# Mutating a minibinder against a Knr4/Smi1-like protein

The target is a Knr4/Smi1-like domain-containing protein from Planctomycetota.

Target sequence: MSSLMRNLDEIGIRQRPSVGSRAAPTDLEIADFERAFSLLLPADYVSFLLYCNGGHPRLEFCPSGASDSNWGVCAGTLYFLNSSEKDQTENLRYESELHKALLGDGLVPIPDDGCGNLIVLDCGESPPSVKTLIDDTASNGLTQVAPTSADLVDMLTEPGL

Starting binder: SKKEKEKIKKLLDEVIKLINKLQRKTDKKAPNDKKIIKETKVIIYNFRHLNLNFKDGEVTPKEADKKIKELRKEIKEIEKKLQ

All structures and binding outcomes here are computed predictions, not measurements.

## Round 1: Q23->I

Q23, in the binder's first helix, lies against target W71. Isoleucine is predicted to impair binding relative to the starting design, which remains the parent. I23 still touches W71, but binder R48 loses contact with target C115. Branching near the backbone may fit poorly here.

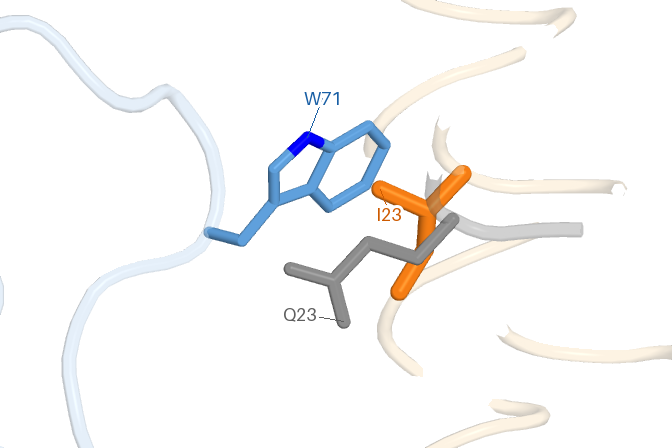
Q23->I beside target W71, with the old side chain gray, the new one orange and target residues blue. These views use one predicted model apiece and draw its polar contacts as dashes; a bond that most other predictions lack is treated as absent in the text.

## Round 2: K41->Y/I44->L/F47->Y

In the binder's second helix, K41 and I44 touch target W71, K41 hydrogen-bonds to the target's N70 backbone, and F47 contacts target C115. Predicted binding suffers greatly, and the parent stays. The variant has no reliable placement, so contacts cannot explain the loss.

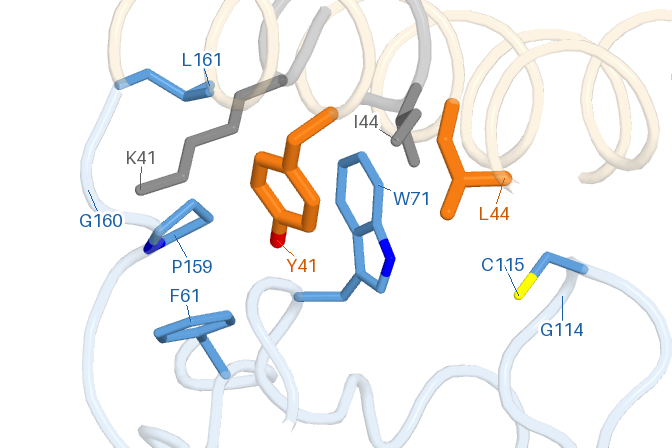
K41->Y/I44->L near target W71, C115 and L161.

## Round 3: I16->V/P31->L/K38->T/R48->H

Binder I16, loop residue P31 and K38 meet target C115, N70 and L161, respectively. R48 pairs with target E60, touches C74 and C115, and hydrogen-bonds to the D113 backbone. The set is predicted to impair binding severely and is dropped. No dependable complex emerges, though histidine plausibly lacks arginine's reach and steady charge.

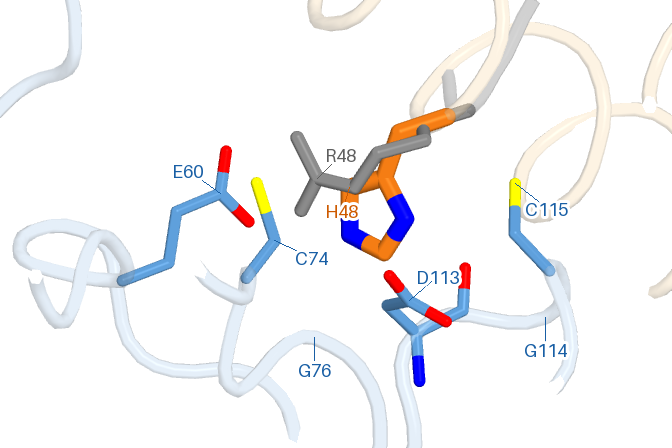
R48->H among target E60, C74, D113 and C115.

## Round 4: Q23->N/F47->M/R48->H

Binder Q23 rests on target W71, F47 on C115, and R48 bridges to E60. These mutations are predicted to impair binding, leaving the parent unchanged. The binding mode is again uncertain. R48->H recurs, making it a suspect, but it is never tested alone.

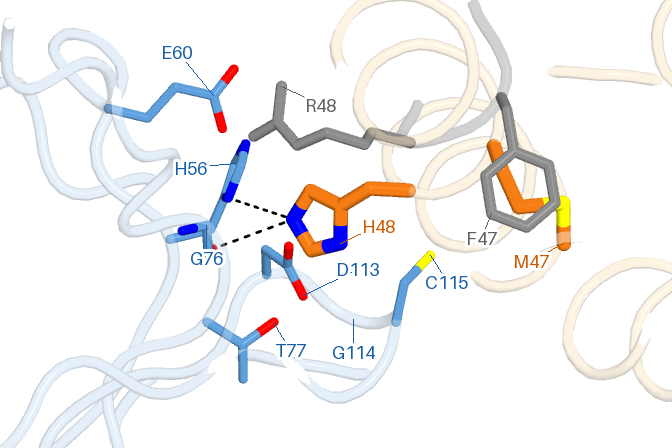
R48->H/F47->M near target E60, D113 and C115.

## Round 5: H49->Y

H49, in the binder's second helix, hydrogen-bonds to target E60. Tyrosine leaves predicted binding about the same and is not adopted. It bonds to both target E60 and R14, while binder I44 loses contact with target W71, perhaps offsetting the gain.

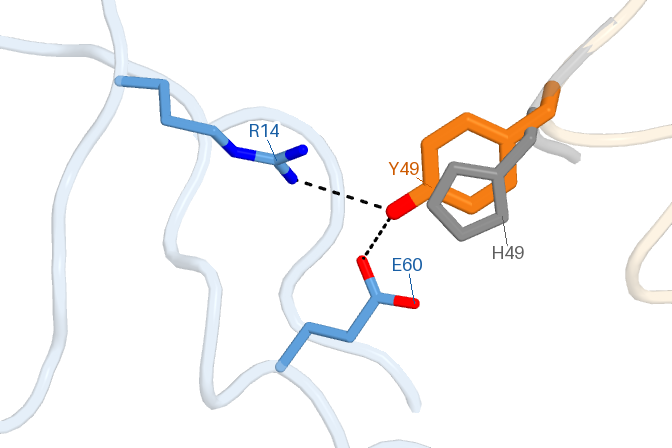
H49->Y with target R14 and E60.

## Round 6: I19->V/N20->H/L52->W

In the binder's first helix, I19 grazes target C115 and N20 hydrogen-bonds to its backbone. In the second, L52 touches target H56. The trio is predicted to improve binding and becomes the parent.

V19 now settles against C115. H20 keeps the backbone bond, adds one to target N117 and touches D135. W52 spreads across target H56, C74, G76, D113 and G114 and hydrogen-bonds to D112. Glycines leave backbone exposed, which may suit a broad ring, but no mutation can be credited individually.

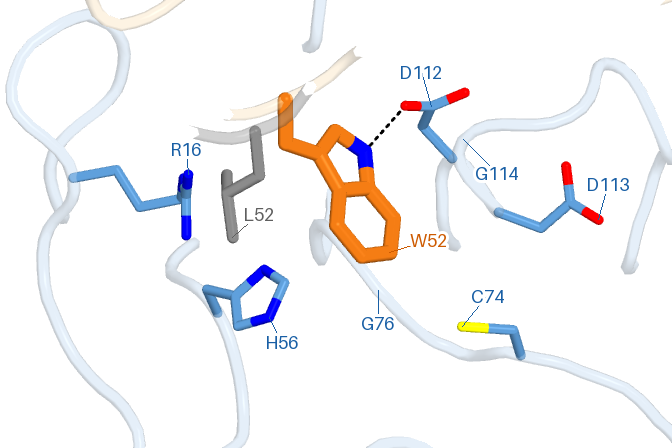
L52->W amid target H56, C74, G76, D112, D113 and G114.

## Round 7: Q23->L/Y45->I/W52->M/D56->E

Binder Q23 touches target W71, Y45 covers P159 and L161, W52 occupies the patch around G76, and D56 engages R16 and S18. A steep decline in binding is predicted, so the parent stands. With no credible docking arrangement, the cause remains unresolved.

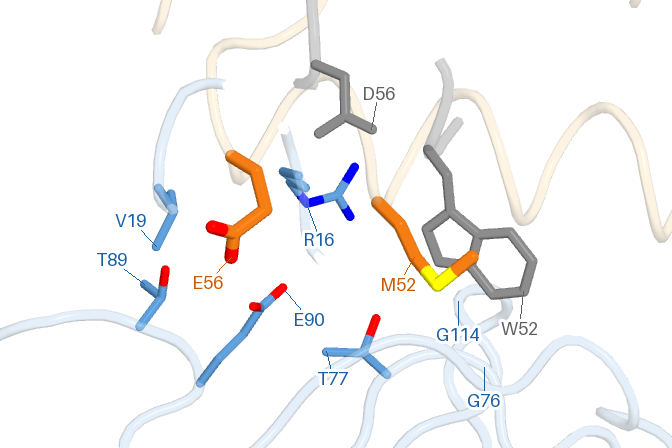
W52->M/D56->E near target R16, G76, T77 and G114.

## Round 8: K55->R

K55, late in the binder's second helix, forms a salt bridge with target E90. Predicted binding is essentially unchanged with arginine, and lysine stays. R55's broader charged group reaches both target E90 and D112, but binder D56 loses hydrogen bonds to target S18, a possible even trade.

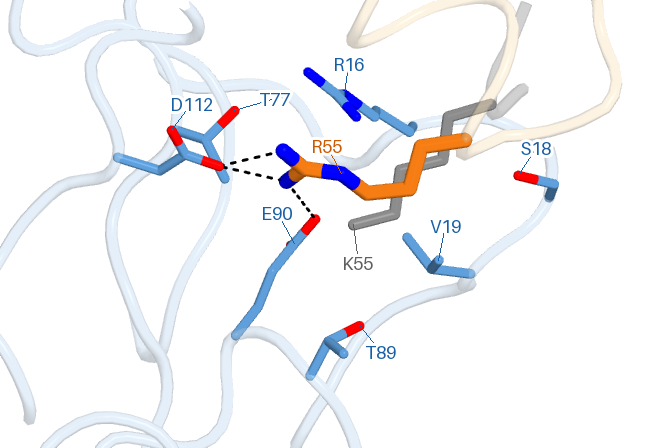
K55->R near target S18, E90 and D112.

## Round 9: T26->V

T26, in the binder's first helix, packs against target W71. Valine is predicted to improve binding and is carried forward. It keeps that contact while replacing a hydroxyl with a methyl, which probably suits the nonpolar tryptophan ring. Polar contacts also shift elsewhere: binder R48 gains a bond to the target's G72 backbone, and K55 loses its bridge to target E90.

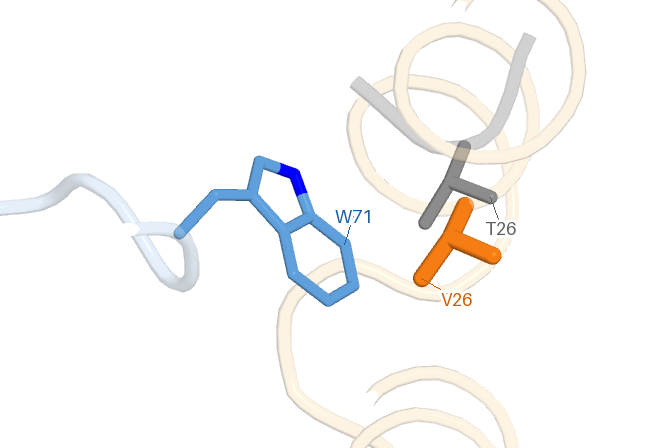
T26->V against target W71.

## Round 10: Q23->I/W52->M/N53->Y

Binder Q23 contacts target W71, W52 spans H56 to G114, and N53 hydrogen-bonds to R16. The combination is predicted to impair binding sharply and is discarded. I23 keeps W71, M52 retains only H56 and G76, and Y53 merely brushes target R14. Lost packing and the missing R16 bond may compound Q23->I, already unfavorable alone.

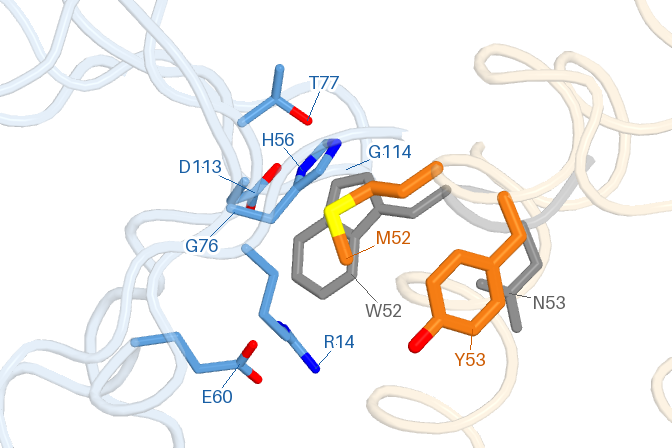
W52->M/N53->Y near target R14, H56 and G76.

## Round 11: I37->R/R48->K/K55->N/D56->Y

Along the binder's second helix, I37 touches target N70 and W71. R48, K55 and D56 form salt bridges with target D113, D112 and R16. Predicted binding falls far below the parent's, and nothing is kept.

R37 reaches the target's S69 backbone. K48 preserves the D113 bridge but loses arginine's backbone hydrogen bonds, N55 makes no stable contact, and Y56 trades the R16 bridge for packing and a bond to target E90. Poorer charge pairing likely contributes.

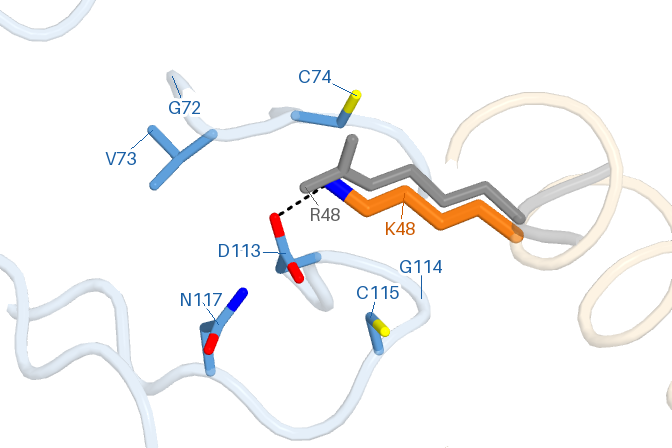
R48->K beside target G72, C74, D113 and C115.

## Round 12: Q23->R/F47->I/N53->I

Binder Q23 and F47 pack against target W71 and C115, while N53 bonds to R16. The mutations are predicted to impair binding greatly, and the parent holds. R23 gains a salt bridge to target D136 and I47 still touches C115, but I53 disengages. Binder I16 and V19 lose target G116 and C115, suggesting that the new bridge cannot offset a poorer fit.

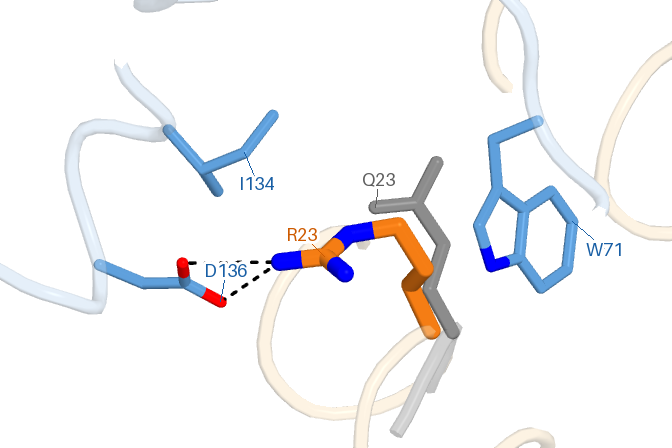
Q23->R with target W71, I134 and D136.

## Round 13: H20->N/W52->E/D56->N

Binder H20 hydrogen-bonds to target C115 and N117, W52 covers the G76 patch, and D56 pairs with R16. Binding is predicted to be much weaker, so the set is rejected. N20 keeps only the C115 bond, E52 touches only H56, and N56 loses steady contact. Placing a carboxylate near target D112 and D113 while removing the one facing R16 is probably costly.

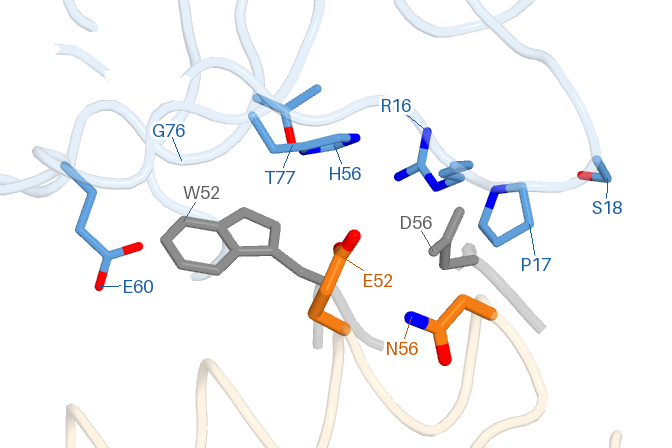
W52->E/D56->N near target R16, S18, H56 and E60.

## Round 14: I16->Y/Q23->Y/K38->V

Binder I16 sits on target C115 and G116, Q23 on W71, and K38 skims L161. A large loss of binding is predicted, and the parent is retained. The complex cannot be modelled with confidence, so crowding by the tyrosines is only a guess.

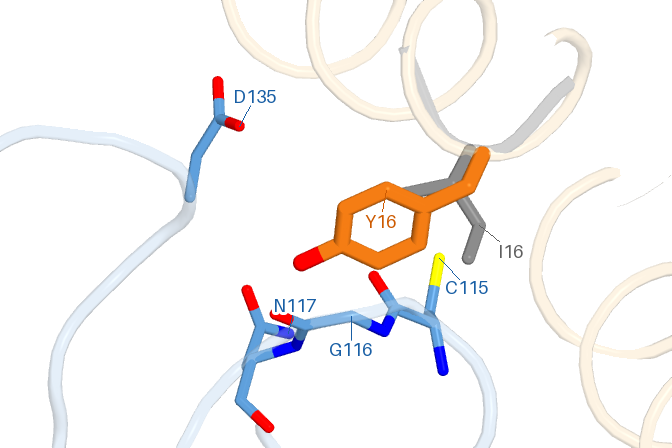
I16->Y, laid onto the earlier design's pose, near target C115, G116, N117 and D135.

## Round 15: H49->Y/W52->M/K55->R/R72->I

Binder H49 bonds to target E60, W52 covers the G76 patch, and K55 pairs with D112. R72, in the third helix, has no lasting target contact. Together the mutations are predicted to improve binding, giving a new parent.

Y49 both bonds to and packs against E60. M52 touches target G76, T77 and G114, while R55 bonds to T77 and bridges E90 and D112. Binder R48 regains target E60, and I72 makes no steady contact. H49->Y and K55->R were each neutral in earlier parents, and W52->M appeared in unfavorable sets, so context seems to matter. Slimmer methionine may make room for its larger neighbors.

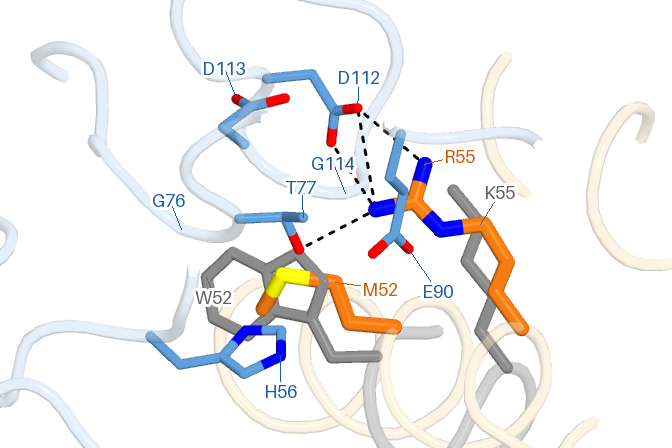
W52->M/K55->R among target G76, T77, E90, D112 and G114.

## Round 16: Y45->H

Y45, in the binder's second helix, lies across target P159 and L161. Histidine makes little difference to predicted binding, and tyrosine stays. H45 keeps L161 but loses P159, suggesting that the proline contact contributes little.

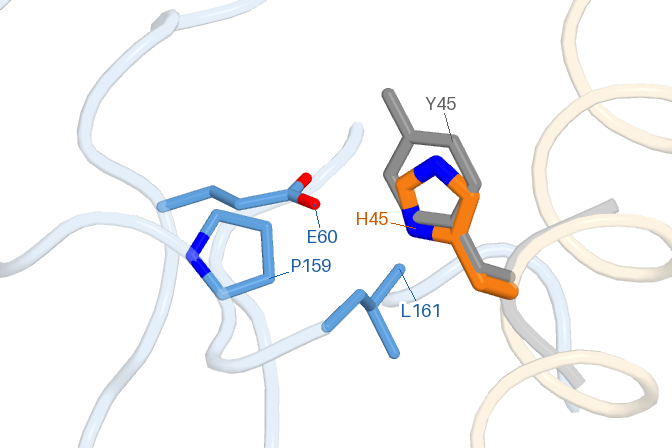
Y45->H near target E60, P159 and L161.

## What this target wants from a binder

The best design comes from round 15 and is predicted to bind far better than the start. It carries I19->V/N20->H/T26->V/H49->Y/L52->M/K55->R/R72->I.

Final binder: SKKEKEKIKKLLDEVIKLVHKLQRKVDKKAPNDKKIIKETKVIIYNFRYLNMNFRDGEVTPKEADKKIKELIKEIKEIEKKLQ

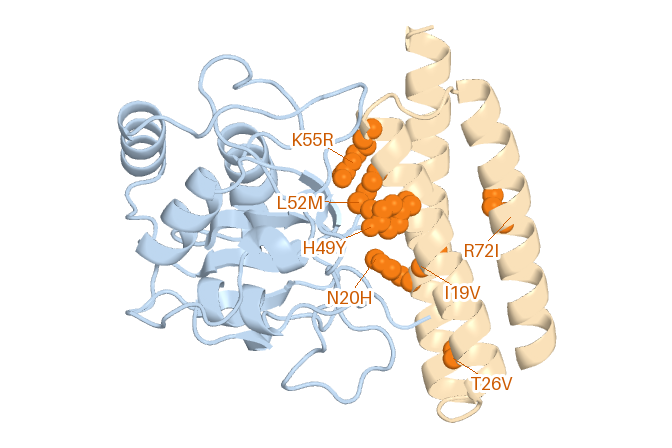
The final complex, with the target pale blue, the binder pale orange and side chains that differ from the start as orange spheres.

The predictions favor enclosing target W71 with binder V26, I37, T40, K41 and I44, alongside polar Q23 and D27. Valine at 26 is the one gain traced to a single mutation. Target C115 suits nonpolar I16, V19 and F47, with H20 bonding to its backbone.

On the second helix, they favor complementary polar groups: binder R48 and Y49 facing target E60, R55 facing E90 and D112, and N53 and D56 facing R16. Position 52 suits a large hydrophobic residue, tryptophan or methionine depending on its neighbors, while position 45 accepts tyrosine or histidine.

The predictions argue against isoleucine at 23. They also discourage other replacements of Q23, changes to F47, R48, N53 or D56, and an acid at 52, although that evidence comes only from combined mutations.